Target, a pentapeptide repeat-containing protein from Nitrospinota: MSNTDSRTSKENSPSAAELKTILFKHKTWLETNGRDGEQANLKDCHLKGAVLLGADLRKANLEGAYLYGAYLKNANLENSNLRGANLRGANLRWTNLKNADMKNANLIRADFMQAEIKNTSLEGANLKMAEGLTPEQLASAHTDEKTILPA

Starting minibinder, 74 residues: SRERRERRRGREAFEEIAEAMPPRDRRRFERALRRSGGDPSNLAAVAHALAEVYPNDDEEFDKYNRIINKYMNA

Computed backbone of the complex, before any changes:
């Protein structure tokens, strides 16, 4: 377990303006297939209540991000890395989570109304009290014995 | 219009949250909103301000975040 550099709250707490810049560079990175811009790296960032409505976060690195109560309605998270992220109470309505990696994510009380979760990795994830997930959606995702299902 | 409904929702969310807060937290909330552009009719600005008031207090944040989501999902 390393605790160098990754623990400074100021470096891991982007402002709204910094987040906008990160997302702009990420969009360029997506549109140019990596030739320009910069892949969004929000690993372990403090993003409590972050407003990311409709954000294009495809292939973004959000591993371990603190997204408690974040507003991700209509966001595109396809192929993103959300391993170990804390999404407790997050608004995930209408999100595209296809092929996203959410292994070991905290999704307690997250709202998945109309979210797309086909091939989403949910092994070890905690979905207690999550809303808006149907049995058909869950069957289309990857779960294991450690996954805590809604209810 | 759509713009008028959205601005009304933002103002309503702001007022509902501000009325529920203790005076000290309300002052912090209003100050945070001013820093983010000062428009209580902008629901995203109201949400950003709320997160600034309770960056580390998840339980207190949840109390008011329910109101943000009520208006955001309406």
């Amino acid at each position: 377990m390393s605790n160098t550099d990754s623990r400074t709250s100021k470096e891991n707490s982007p402002s709204a303006a910094e987040l906008k810049t990160i997302l702009f560079k990420h969009k360029t990175w997506l549109e140019t297939n990596g030739r320009d811009g910069e892949q969004a790296n929000l690993k372990d960032c403090h993003l409590k209540g972050a407003v990311l409505l409709g954000a294009d976060l495809r292939k973004a690195n959000l591993e371990g991000a603190y997204l408690y109560g974040a507003y991700l309605k209509n966001a595109n998270l396809e192929n993103s890395n959300l391993r170990g992220a804390n999404l407790r109470g997050a608004n995930l309505r209408w999100t595209n989570l296809k092929n996203a990696d959410m292994k070991n994510a905290n999704l307690i009380r997250a709202d998945f109304m109309q979210a797309e979760i086909k091939n989403t990795s949910l092994e070890g994830a905690n979905l207690k009290m999550a809303e808006g997930l149907t049995p058909e959606q869950l069957a289309s995702a990857h779960t294991d014995e450690k996954t805590i299902l809604p209810a | 219009s759509r713009e008028r409904r959205e601005r009304r929702r933002g103002r309503e969310a702001f007022e509902e949250i501000a009325e529920a807060m203790p005076p000290r937290d309300r002052r912090r909330f209003e100050r945070a909103l001013r820093r983010s552009g000062g428009d209580p009719s902008n629901l995203a600005a109201v949400a950003h301000a709320l997160a600034e008031v309770y960056p580390n207090d998840d339980e207190e944040f949840d109390k008011y975040n329910r109101i943000i989501n009520k208006y955001m999902n309406a």

The site is mostly loops, presenting the target's Tyr66, Tyr68 and Tyr71 alongside Lys48, Lys73, Asn91 and Arg93. The binder meets it with helix 3, helix 4 and the loop between them. All structures and binding outcomes here are computed, not measured. Each design is compared with the parent, the best design so far.

## Design 1: H48N/F61M

Would H48N/F61M outcompete the parent for the target?

Result: No, it would plausibly lose badly. The binder's His48 only grazes the target, while Phe61 rests against target Lys48, Gly49 and Tyr68. The variant has no reliable pose. Losing the aromatic ring may be responsible, but the swaps are not separated.

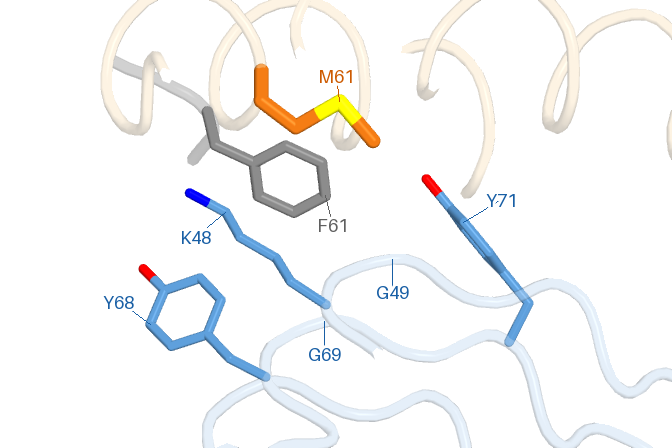
F61M near target Lys48, Gly49 and Tyr68, with the old side chain gray, the new one orange and target residues blue. Throughout, dashed lines are the polar contacts of just the one model drawn; the text goes by what most predictions agree on, which may be fewer bonds.

## Design 2: D58E/N73D

Where does D58E/N73D land relative to the parent?

Result: Far below it in the prediction. On helix 4, the longer Glu58 moves its salt bridge from target Lys48 to Arg88. Binder Asp73 gains a salt bridge to target Arg93 but gives up the hydrogen bond to Asn91. Binder Asn65 also stops packing on target Tyr71.

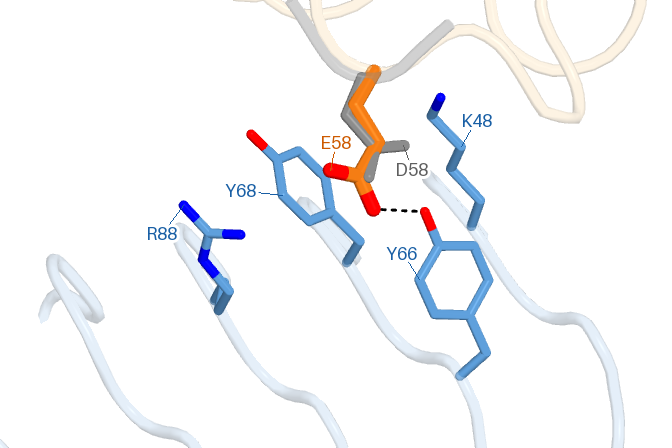
D58E with target Lys48, Tyr66, Tyr68 and Arg88.

## Design 3: P55K

What is P55K likely to do to binding?

Result: Likely enhance it. The binder's loop residue Pro55 scarcely reaches the target, whereas Lys55 makes a backbone hydrogen bond to target Lys48. Removing proline's constraint may let the loop settle into place. This design becomes the parent.

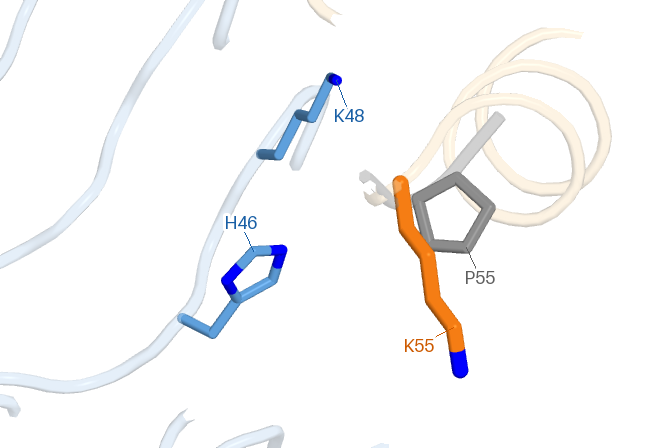
P55K with target His46 and Lys48.

## Design 4: N73W

How would N73W change the binder's engagement with the target?

Result: It is predicted to weaken it greatly. Tryptophan lies against target Lys73 and Arg93, but binder positions 69 and 73 both lose their hydrogen bonds to Asn91. Two more contacts go, from binder Ala47 and Met72, suggesting that the bulky ring unseats its neighbours.

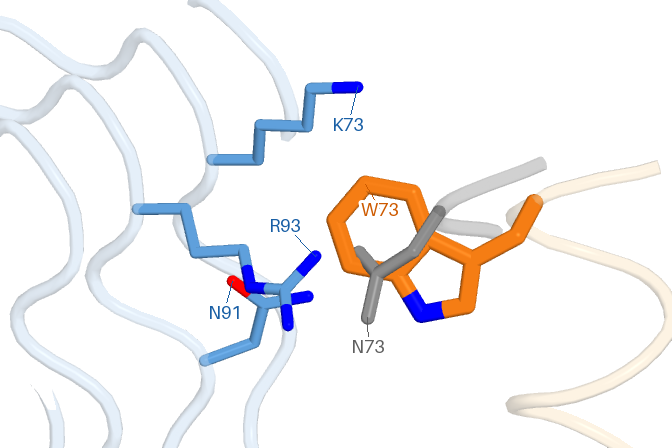
N73W with target Lys73, Asn91 and Arg93.

## Design 5: M72I

Would M72I outcompete the parent?

Result: Yes, plausibly it would. Near the end of helix 4, isoleucine keeps methionine's packing on target Leu53 and Tyr71 and its backbone hydrogen bond to Lys73. It trades contact with target Val51 for packing on Lys73, perhaps a snugger fit for a branched side chain. M72I is carried forward.

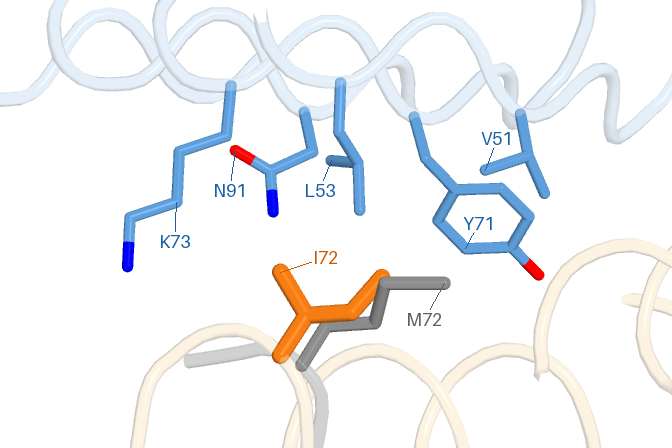
M72I with target Val51, Leu53, Tyr71 and Lys73.

## Design 6: D58E/I68M

Where does D58E/I68M land relative to the parent?

Result: On par, as modelled, so the parent stays. Binder Glu58 again pairs with target Arg88, and Met68 covers target Tyr71 as isoleucine did. Glutamate's apparent acceptability here points to N73D as the likelier problem in design 2.

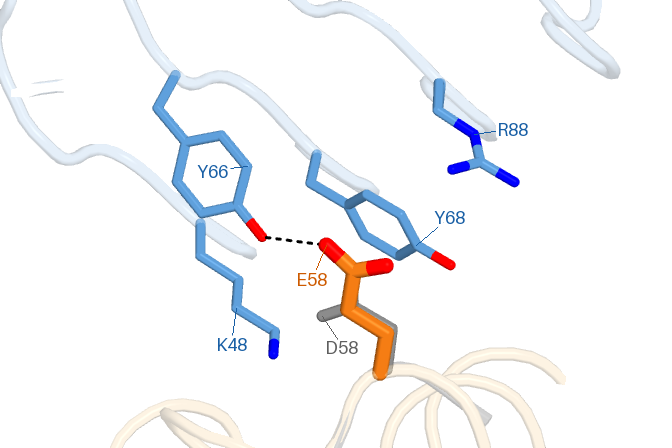
D58E with target Lys48, Tyr66, Tyr68 and Arg88.

## Design 7: N65D

What is N65D likely to do to binding?

Result: Likely diminish it. Midway along helix 4, both side chains pack on target Tyr71 and hydrogen-bond to it, so these contacts do not explain the drop. Aspartate lacks asparagine's amide donor, and its charge may be costly to bury.

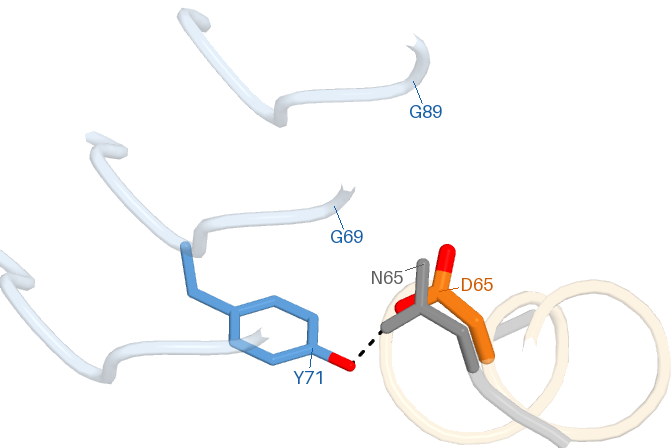
N65D with target Gly69, Tyr71 and Gly89.

## Design 8: A20P/A47V

How would A20P/A47V change engagement?

Result: The prediction has it weakening sharply. On helix 3, Val47 keeps alanine's contact with target Tyr71 and adds Gly49 and Val51, possibly crowding them. Binder position 20 makes no lasting target contact, but proline could disrupt helix 1. Either swap could be responsible.

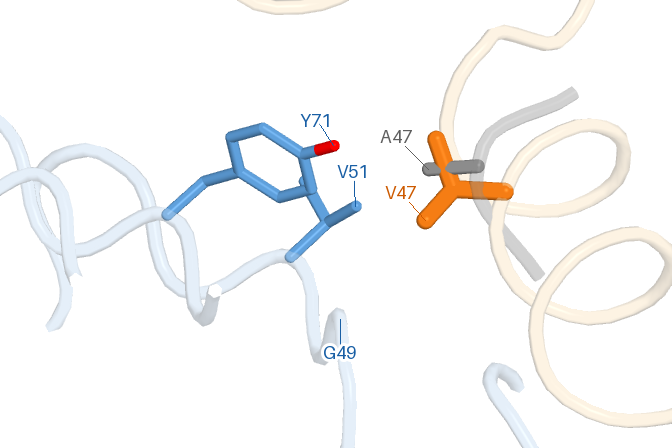
A47V with target Gly49, Val51 and Tyr71.

## Design 9: H48E/A51P

Would H48E/A51P outcompete the parent?

Result: Yes, plausibly. On helix 3, Glu48 packs on target Val51, where histidine had no stable contact, and Pro51 keeps alanine's packing on target Lys48. Binder Phe61 gains contact with target Gly49 while binder Ala44 leaves Val51, suggesting a small reseating. Neither swap can be credited alone, and both join the parent.

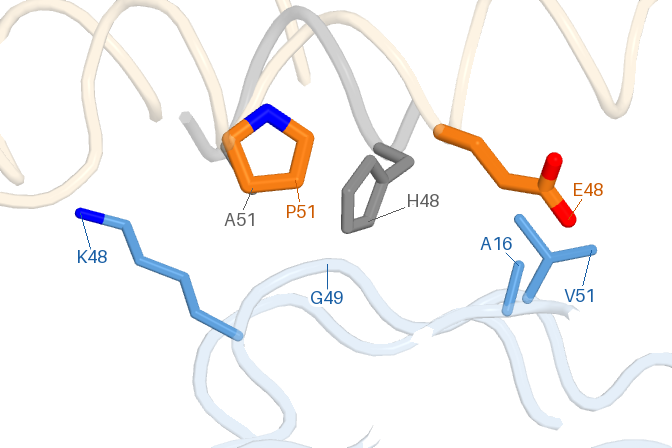
H48E/A51P with target Ala16, Lys48, Gly49 and Val51.

## Design 10: K55E

Where does K55E land relative to the parent?

Result: Level with it in the prediction, and the parent is kept. Binder Glu55 retains the backbone hydrogen bond to target Lys48. Since reversing the charge matters little, the earlier gain here probably came from the backbone.

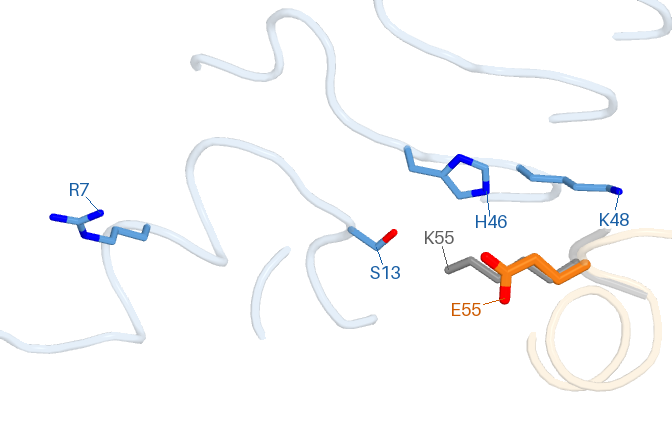
K55E with target His46 and Lys48.

## Design 11: F61I

What is F61I likely to do to binding?

Result: Likely diminish it severely. Phenylalanine spans target Lys48, Gly49 and Tyr68, but isoleucine merely brushes Lys48, and binder Asn65 loses its packing on target Tyr71. Hydrophobicity alone seems insufficient without the ring's reach and flat shape.

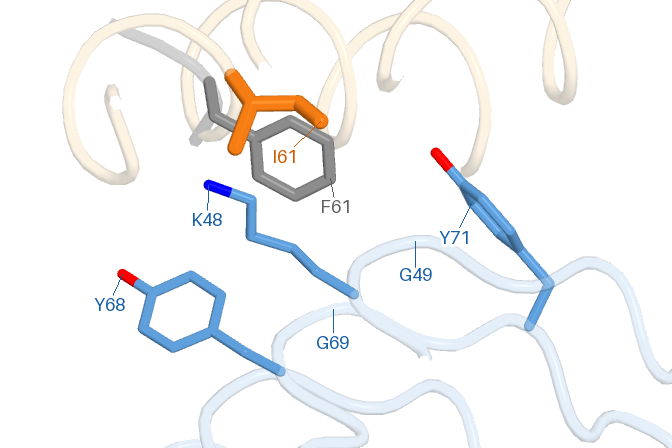
F61I with target Lys48, Gly49, Tyr68 and Tyr71.

## Design 12: D62R

How would D62R change engagement?

Result: Predicted engagement is about unchanged, so the swap is not kept. Binder Asp62 hydrogen-bonds to target Tyr68 and forms a salt bridge with Arg109. Arginine loses both and packs against Arg109 despite their like charges. That packing, with new contact between binder Pro51 and target Gly49, may compensate.

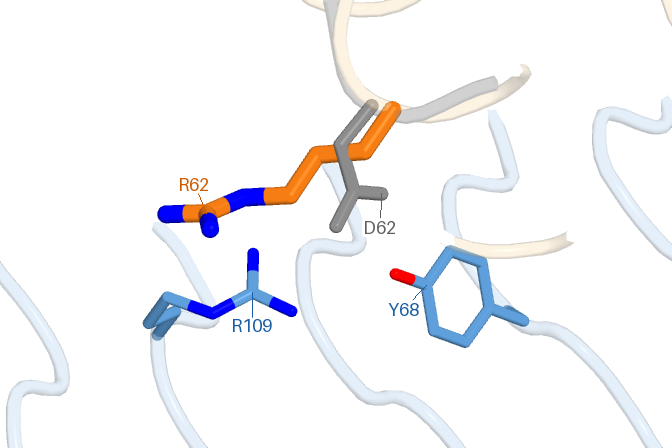
D62R with target Tyr68 and Arg109.

## Design 13: A47E/K55E

Would A47E/K55E outcompete the parent?

Result: No, it would plausibly lose by a wide margin, and no dependable pose emerges. K55E alone was neutral, which implicates A47E. Binder Ala47 sits against target Tyr71, where a long, charged side chain probably cannot fit.

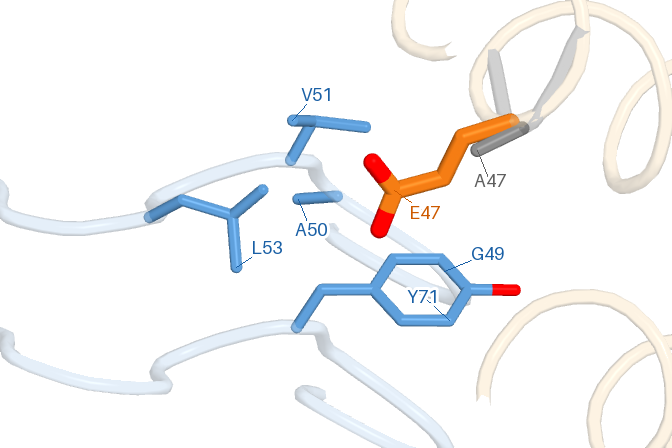
A47E laid onto the parent's pose, with target Gly49, Val51 and Tyr71.

## Design 14: E48P

Where does E48P land relative to the parent?

Result: Below it, as computed. Both residues pack on target Val51, so the contacts offer no explanation. A second proline close to the binder's Pro51 may distort helix 3.

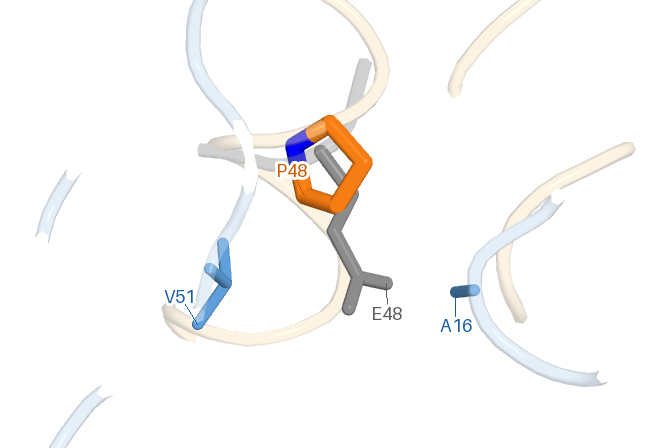
E48P with target Ala16 and Val51.

## Design 15: L50W/Y54Q

What is L50W/Y54Q likely to do to binding?

Result: Likely reduce it. Binder Trp50 hydrogen-bonds to target Tyr71, which leucine hardly reached. However, binder positions 54 and 55 both lose their backbone hydrogen bonds to target Lys48. Either swap may have displaced the loop.

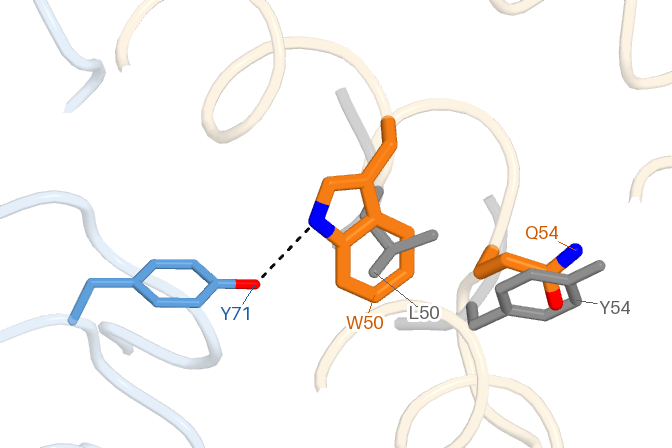
L50W/Y54Q with target Tyr71.

## Design 16: D58S

How would D58S change engagement?

Result: It weakens engagement in the model. Binder Ser58 still touches target Tyr68 but loses the salt bridge to Lys48 and the hydrogen bond to Tyr66. It appears to lack the charge and reach that aspartate and glutamate supply.

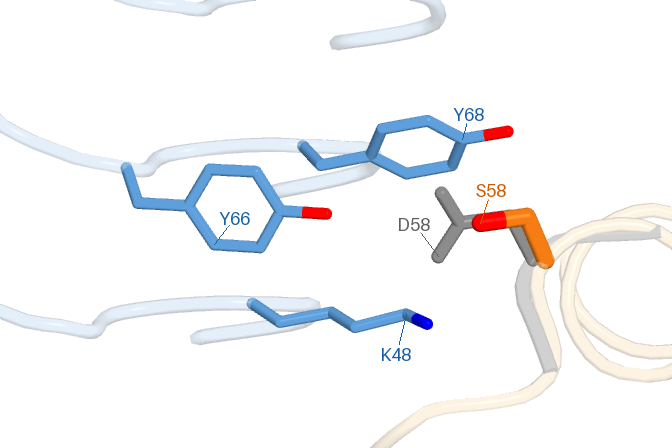
D58S with target Lys48, Tyr66 and Tyr68.

## Design 17: D58K

Would D58K outcompete the parent?

Result: No, it would plausibly fall far behind. Binder Asp58 pairs with target Lys48, whereas the lysine variant cannot be docked with confidence. A positive charge near target Lys48 and Arg88 probably turns attraction into repulsion.

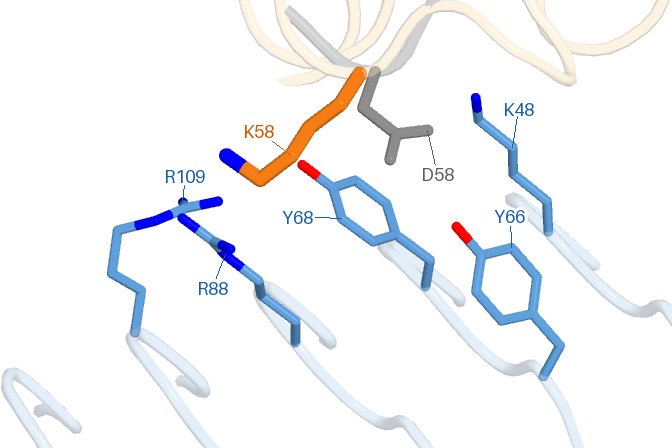
D58K laid onto the parent's pose, with target Lys48, Tyr66, Tyr68 and Arg88.

## Design 18: I68A

Where does I68A land relative to the parent?

Result: Below it in the prediction. Binder Ala68 still touches target Tyr71, but the neighbouring Ile72 loses its packing on target Leu53 and Lys73. A larger hydrophobic residue, isoleucine or methionine, may help seat this end of helix 4.

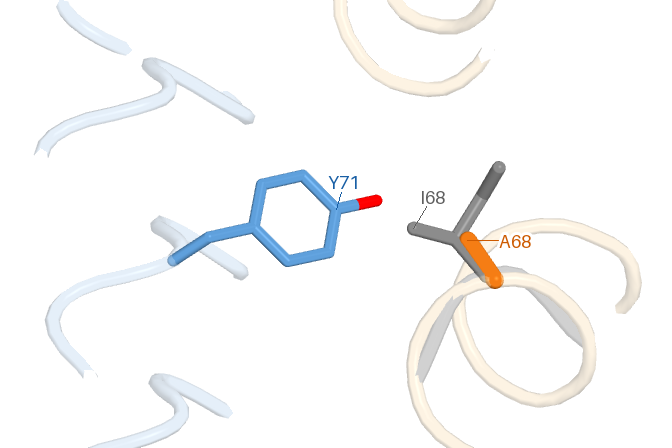
I68A with target Tyr71.

## Design 19: I72M

What is I72M likely to do to binding?

Result: Likely diminish it. Restoring methionine removes the packing on target Lys73, and binder Asn65 loses a hydrogen bond to the backbone of target Gly69. This agrees with design 5 in favoring isoleucine.

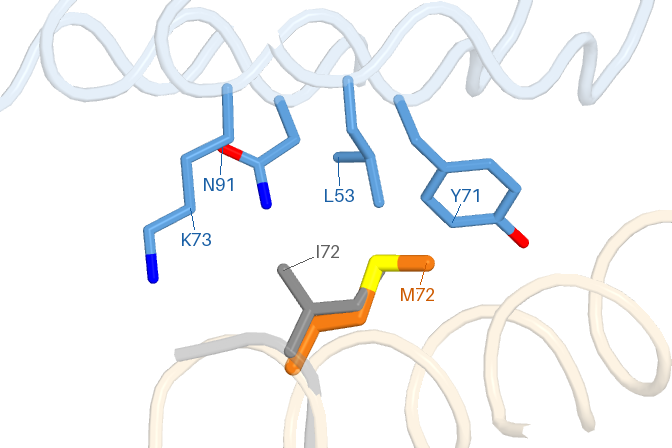
I72M with target Leu53, Tyr71 and Lys73.

The best design overall is design 9, carrying H48E/A51P/P55K/M72I: SRERRERRRGREAFEEIAEAMPPRDRRRFERALRRSGGDPSNLAAVAEALPEVYKNDDEEFDKYNRIINKYINA

Its modelled interface is confident, and it is predicted to bind far better than the starting design.

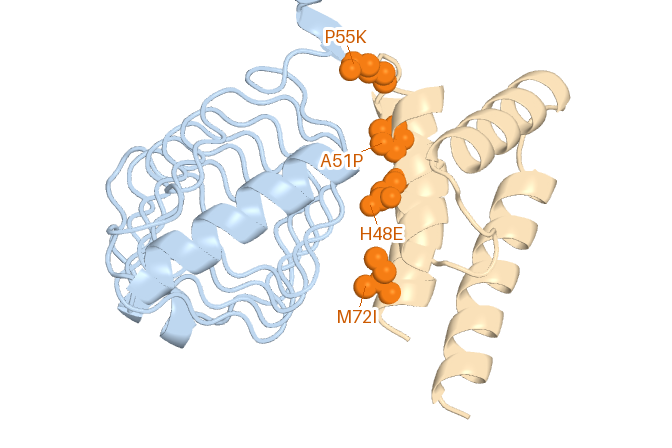
The final complex, with the target pale blue, the binder pale orange and side chains that differ from the start as orange spheres.

## What this target wants

The predictions favor an interface carried by helix 4. Around target Lys48, Tyr66 and Tyr68, they favor an acid at binder position 58 and phenylalanine at 61. Around target Tyr71, they favor alanine at binder position 47, asparagine at 65, a sizeable hydrophobic residue at 68 and isoleucine at 72. Binder Asn69 and Asn73 supply hydrogen bonds to target Asn91.

The binder's loop fares best with backbone hydrogen bonds from positions 54 and 55 to target Lys48, and Glu48 and Pro51 on helix 3 are favored as a pair. Binder positions 55 and 62 accept either charge.

The predictions argue against serine or lysine at binder position 58, losing the ring at 61, aspartate at 65, alanine at 68, tryptophan at 73 and proline at 48 or 55. Larger residues at 47 and aspartate at 73 also look risky, though each was tried only alongside another swap.